Mutations in a minibinder against Sunxiuqinia Cytochrome C

A loop methionine, set between a glycine and a phenylalanine, marks this site on Cytochrome C from Sunxiuqinia. The binder has 71 residues and presents two helices and an N-terminal loop. All structures and changes in binding described here are computed predictions, and none has been checked by measurement.

Target sequence: MTGTQALGEPHPGKAVYQKYCLTCHQSDGSGVPGMFPPLSPNEWIADKDKMIELMLNGQSGEITVNGEVYNSLMPAHDFLSDEQIADVISYVRMSFGNDLEAVSQEEVAAAR

Starting binder: QPPFDGLSPRQRRRVIRILRRNIRRIDDQFREEEAEARRDDDVDARAERRAFARMLRARRRFLARELRRLQ

Folding the sequences together gives this model.
Amino acid sequence: MTGTQALGEPHPGKAVYQKYCLTCHQSDGSGVPGMFPPLSPNEWIADKDKMIELMLNGQSGEITVNGEVYNSLMPAHDFLSDEQIADVISYVRMSFGNDLEAVSQEEVAAAR
Amino acid sequence: QPPFDGLSPRQRRRVIRILRRNIRRIDDQFREEEAEARRDDDVDARAERRAFARMLRARRRFLARELRRLQ
Repeated sequence: MTGTQALGEPHPGKAVYQKYCLTCHQSDGSGVPGMFPPLSPNEWIADKDKMIELMLNGQSGEITVNGEVYNSLMPAHDFLSDEQIADVISYVRMSFGNDLEAVSQEEVAAAR
Repeated sequence: QPPFDGLSPRQRRRVIRILRRNIRRIDDQFREEEAEARRDDDVDARAERRAFARMLRARRRFLARELRRLQ
């Protein structure tokens, strides 16, 4: 694009979030009461290994997040590359009120 | 179902609207993925698109079921 200036690039996980996560967790990360938990700071997001396992294996049924109950279906996203999974987890961990360390694609690969 | 027991009528109506919008988004995404898969020459890219399309169908089934329970 000839008109593009040297703008700061968006986080690489943002596009992954928009394509695969936004429908359930919403553009603002608020989720859906009773169905999809919010992505604001919580015990699941704080745990790198739990986030990786969640993306690779999915989770269904009743879960508790910050004391609230959700009947959720999070399908496995293991068809995504390790880079895509690391990027989107890192994006979530620095968005929606979170300020947590990134996850590397090597950490994702090690959990497969 | 217990997760919905605490919703006010206003919250229930909001959840219904969100689920209907999400189903429409899923249907749009599904059509886009099918169209792009037909044009994409990369075997791995096509496989990724088909996996996503399968996930979209599973998500749609789940949302439609929950929407019927709420209405």

Each candidate is made from, and compared with, the best design so far, called the baseline. Mutations are always in the binder.

With R59→I, the modelled interface improves, and this candidate becomes the baseline. The arginine, in helix 2, hydrogen-bonds to the target's H77 and Y20 backbone and lies against C24. Isoleucine gives up those bonds, keeps C24 and adds P75, suggesting that this spot suits a compact nonpolar group better than a charge that is costly to bury.

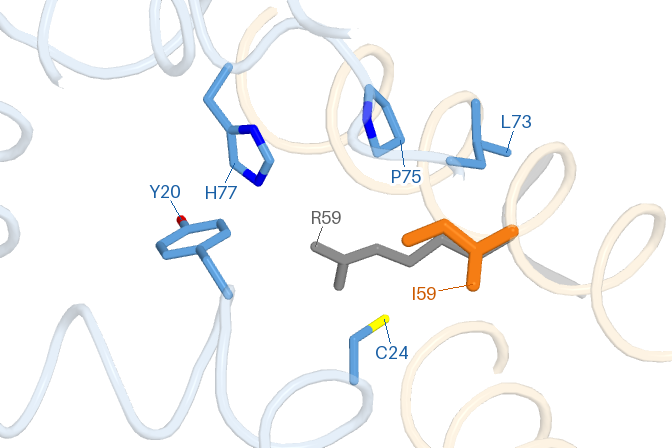
R59→I near target Y20, C24, P75 and H77, with the old side chain gray, the new one orange and target residues blue. Dashes in these pictures mark polar contacts in a single prediction; the text goes by what most predictions agree on, which may be fewer bonds.

N22→Q + E48→Q + E66→N improves the modelled interface and is carried forward. Binder Q48 trades a hydrogen bond to target Y20 for bonds to Q84 and the F79 backbone. Positions 22 and 66 keep their contacts with target T23 and M35, respectively. Removing two negative charges may help, but no single mutation can be credited.

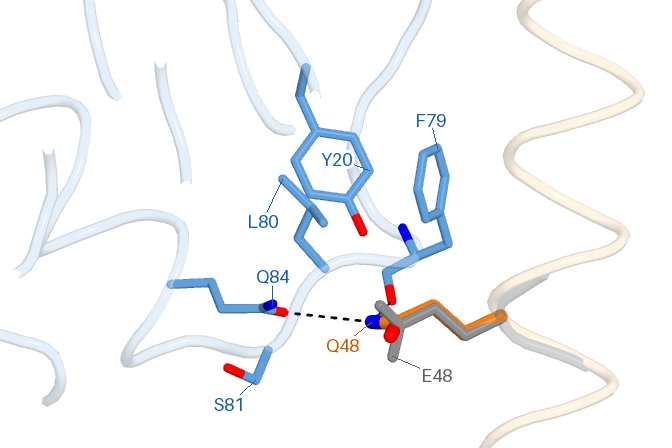
E48→Q beside target Y20, F79 and Q84.

P3→G + V15→I + Q22→M + I59→V leaves the modelled interface about level, so the baseline stands. Binder M22 loses a backbone hydrogen bond to target T23 but reaches C24 and F36. The other mutations thin the packing, at target G34 and N71, V32, and C24 in turn, so gains and losses may cancel.

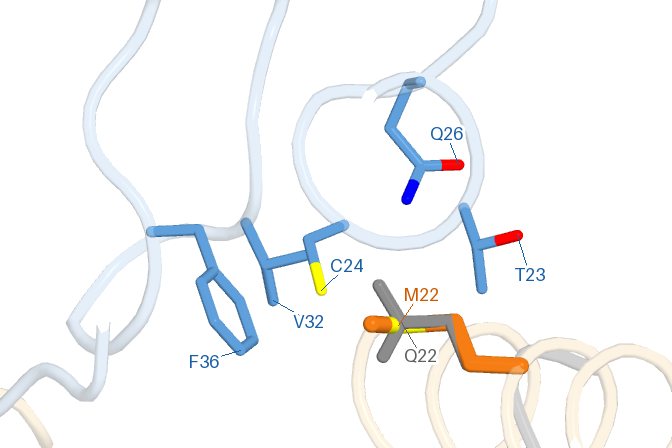
Q22→M among target T23, C24 and F36.

After P3→A, the modelled interface is essentially unchanged and the baseline stays. Alanine in the N-terminal loop retains the proline's contacts with target G34 and N71 and adds V69 and Y70. The proline ring appears dispensable.

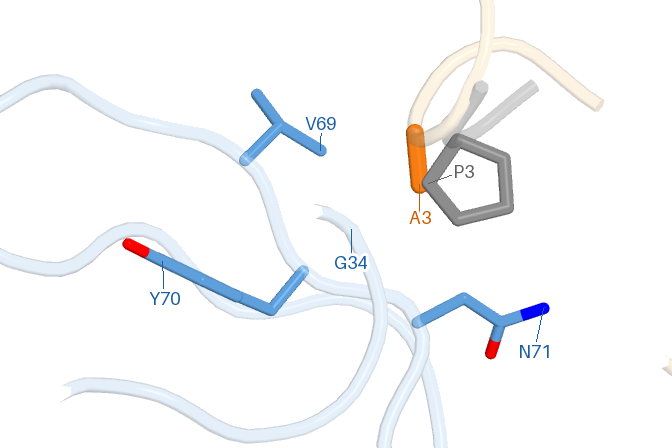
P3→A with target G34, V69, Y70 and N71.

For P3→N + V15→F + R25→Y + I26→L, the modelled interface deteriorates sharply, and the set is dropped. Binder N3 has no stable contact, F15 loses target V32, and Y25 lacks the arginine's hydrogen bonds to target T23 and the Q18 backbone. Binder L26 still meets T23, but F4 leaves target M35. Any of these losses could contribute.

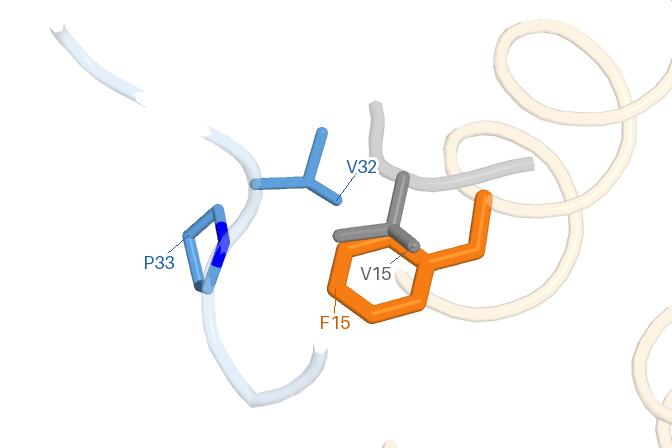
V15→F next to target V32 and P33.

I18→F makes the modelled interface deteriorate severely and is not kept. The isoleucine in helix 1 only grazes target Q26 and V32, whereas the ring rests against both. However, binder V15 loses target V32 and P33, and binder Q22 loses its packing on T23. The larger side chain probably props its neighbors away from the surface.

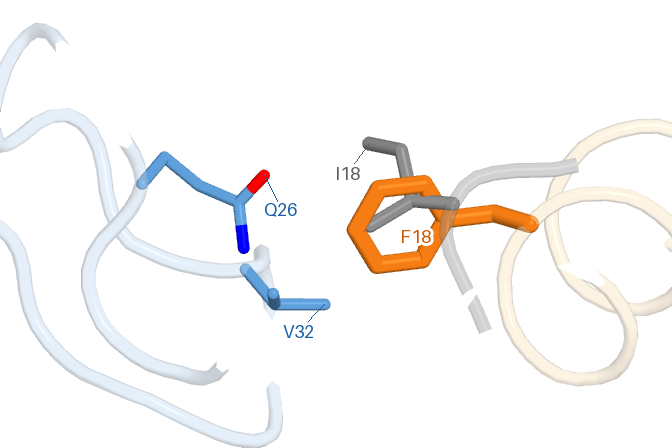
I18→F facing target Q26 and V32.

Under E33→K + F52→K + A58→Q, the modelled interface deteriorates greatly, and the baseline is retained. The binder's E33 salt bridge and Q29 hydrogen bond to target K19 both disappear. Binder K52 bonds to the K19 backbone but loses F79, while Q58 settles against target L73. Placing a lysine against the target's own lysine, in place of an aromatic ring, is a plausible cost.

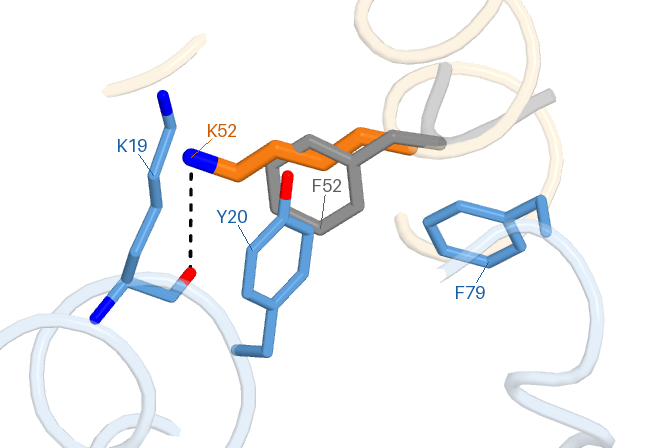
F52→K near target K19, Y20 and F79.

L63→H has little effect on the modelled interface and is not adopted. Histidine lies against target F36 as leucine does, so this helix 2 position seems to accept some polarity.

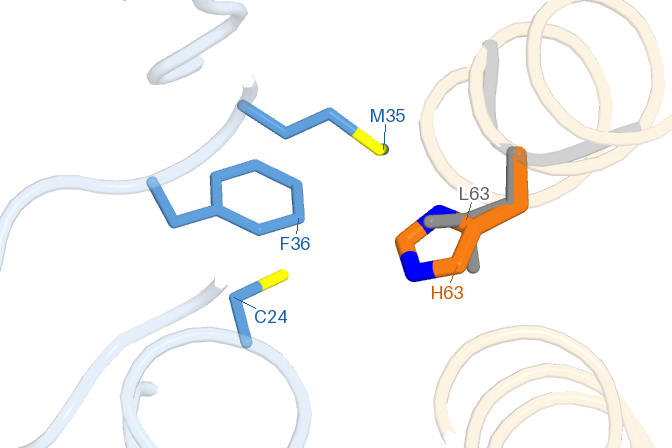
L63→H by target M35 and F36.

The modelled interface of F4→L + Q22→I + F62→H + N66→W deteriorates, leaving the baseline in place. Binder F62 spans target M35, F36, S72 and L73; histidine keeps only L73 and bonds to the N71 backbone. Binder L4 shifts from target M35 to G34, and I22 loses the T23 hydrogen bond. Binder W66 adds packing on target N71, apparently too little to compensate.

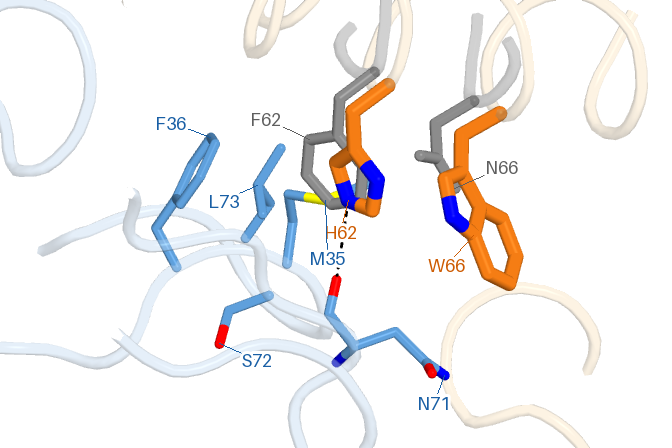
F62→H + N66→W around target M35, F36, N71 and L73.

F4→I + Q48→H + M55→N + A64→L improves the modelled interface and becomes the baseline. Binder I4 touches both G34 and M35 of the target, and neighboring P3 gains V69 and Y70. Binder H48 exchanges the glutamine's hydrogen bonds for one to target Y20. Binder N55 gives up packing on target H77 and F79 but bonds to the A76 backbone, while L64 makes no lasting contact. A better-seated N-terminal loop may contribute, though no mutation is isolated.

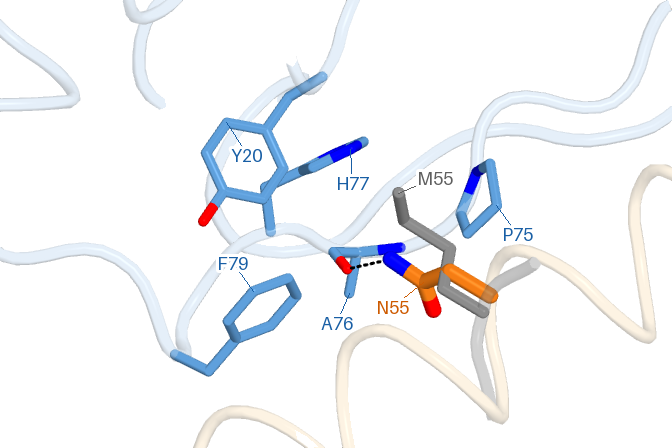
M55→N with target P75, A76, H77 and F79.

With H48→V, the modelled interface holds steady, as does the baseline. Valine stays against target F79 without the Y20 hydrogen bond, and binder E36 gains a salt bridge to target K19. The Y20 bond appears optional, or its loss is offset.

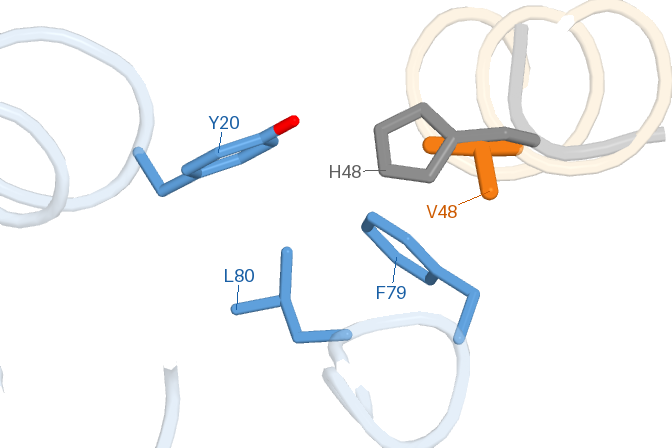
H48→V beside target Y20 and F79.

Q22→A + E34→R + H48→E + N55→L produces no clear change in the modelled interface and is set aside. Binder A22 and Q29 lose hydrogen bonds to target T23, and E48 keeps Y20 but leaves F79. Binder L55 replaces the A76 backbone bond with packing on target H77 and F79, perhaps balancing the losses. Binder position 34 stays out of steady contact.

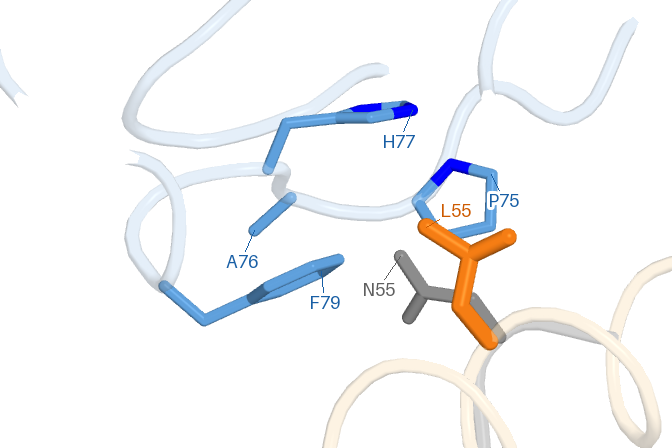
N55→L with target P75, A76, H77 and F79.

Given Q22→R + H48→N + F62→R, the modelled interface deteriorates steeply, and the candidate is discarded. Like histidine before it, binder R62 bonds to the target's N71 backbone and keeps L73 but abandons M35, F36 and S72. Binder R22 gains a bond to target Q26, N48 loses its bond to Y20, and I4 slips off M35. A charge seems a poor substitute for the ring on this greasy patch, although the mutations are not separated.

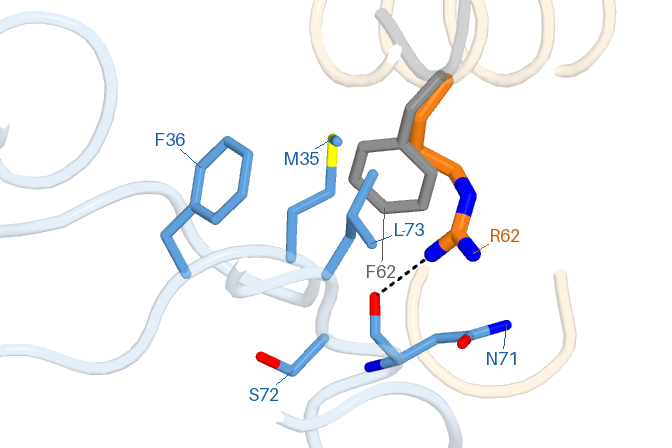
F62→R among target M35, F36, N71, S72 and L73.

P3→W + I4→K + V15→F + F52→L causes the modelled interface to deteriorate and is not retained. In the binder's loop, W3 touches only target G34 and K4 finds no stable partner. Binder F15 again loses target V32, and L52 loses K19. The cost may be spread across these weakened patches.

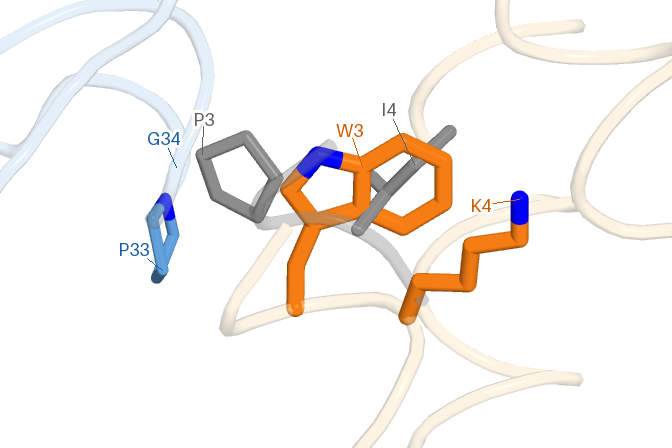
P3→W + I4→K near target P33 and G34, with the old binder laid onto the new pose.

The modelled interface after L63→I is much the same, and the baseline is kept. Isoleucine preserves the contact with target F36, another sign of tolerance here. Binder Q22 gains a bond to the target's C24 backbone as binder R25 loses one to T23.

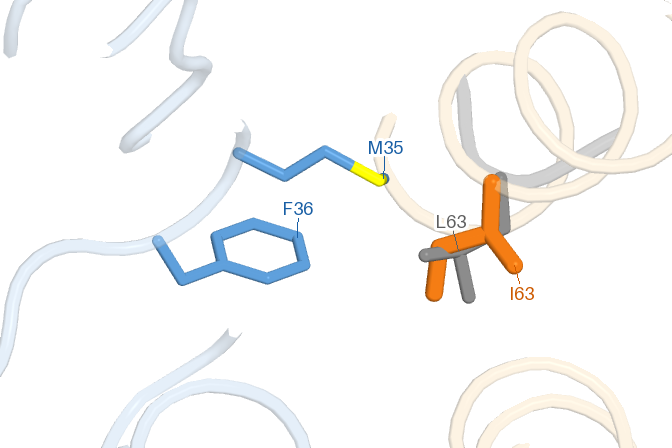
L63→I by target M35 and F36.

I26→V barely alters the modelled interface and is not carried forward. The shorter side chain only brushes target T23, so the isoleucine's packing there probably contributes little.

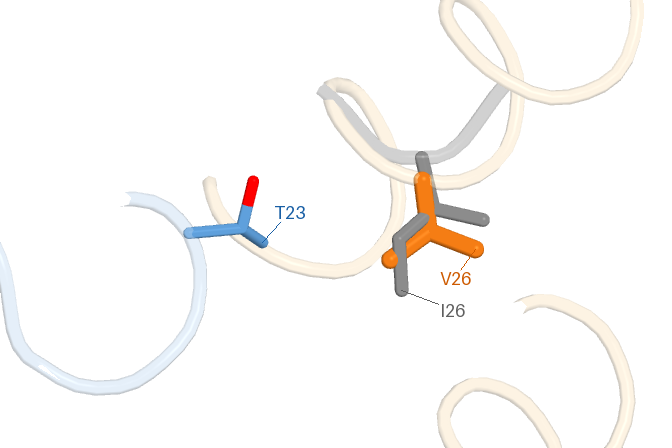
I26→V opposite target T23.

With I4→A, the modelled interface deteriorates, and isoleucine stays. Alanine loses target G34 and M35, and binder P3 comes away from G34, V69 and Y70. A sizeable nonpolar side chain at position 4 appears to hold this part of the loop against the target.

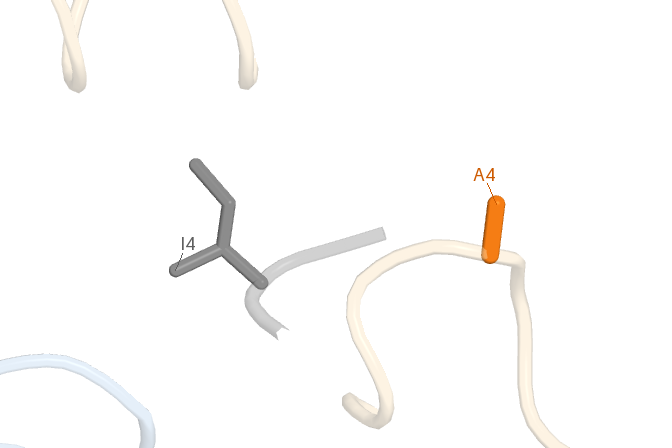
I4→A with the old binder laid onto the new pose and no target residue close enough to be drawn.

P3→D + V15→D + F62→M makes the modelled interface deteriorate heavily and is dropped. Neither aspartate keeps a stable contact, binder M62 retains only target S72, and binder I4 loses G34 and M35. Charges facing largely nonpolar surfaces and the loss of the broad ring are both plausible causes.

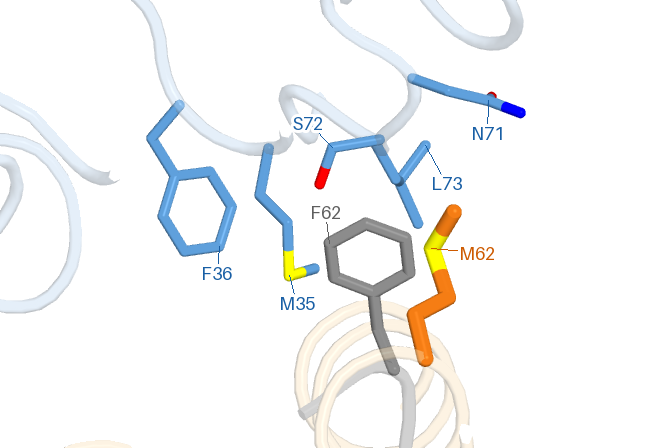
F62→M among target M35, F36, S72 and L73.

For E33→G + A51→V + A58→S, the modelled interface is about equal to the baseline, which remains. Binder V51 still meets target F79, and S58, like alanine, skims L73. Glycine removes the salt bridge to target K19, but binder E36 forms one instead, which may explain the tolerance.

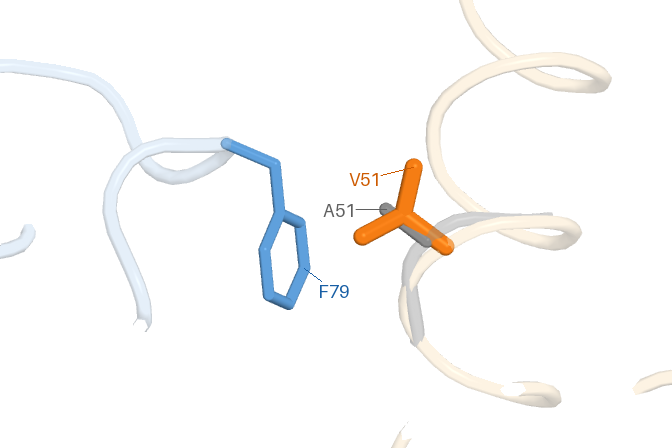
A51→V against target F79.

The best design overall carries F4→I + N22→Q + E48→H + M55→N + R59→I + A64→L + E66→N. Its modelled interface improves greatly on the start and is predicted with confidence.

Final binder: QPPIDGLSPRQRRRVIRILRRQIRRIDDQFREEEAEARRDDDVDARAHRRAFARNLRAIRRFLLRNLRRLQ

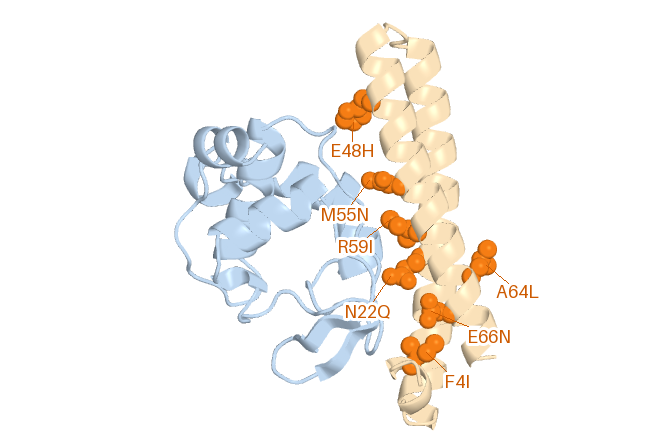
The final complex, with the target pale blue, the binder pale orange and side chains that differ from the start as orange spheres.

The predictions favor nonpolar coverage of the target's loops. Single mutations support isoleucine over arginine at binder position 59, against target C24 and P75, and isoleucine over alanine at position 4, against G34 and M35. They also favor keeping binder F62 across target M35, F36, S72 and L73, F52 on K19, Y20 and F79, and valine or isoleucine at 15 by P33, though this evidence comes only from combined mutations.

Around target K19 and T23, the favored design supplies an acidic partner for the lysine and hydrogen bonds from binder Q22, R25 and Q29, not all of which seem essential. Binder positions 26, 48, 55 and 63 allow some variation, and position 3 accepts proline, alanine or, in combination, glycine. The predictions argue against a bulky ring at binder position 18, a very small side chain at 4 and, less directly, charges at 4, 15, 52 and 62.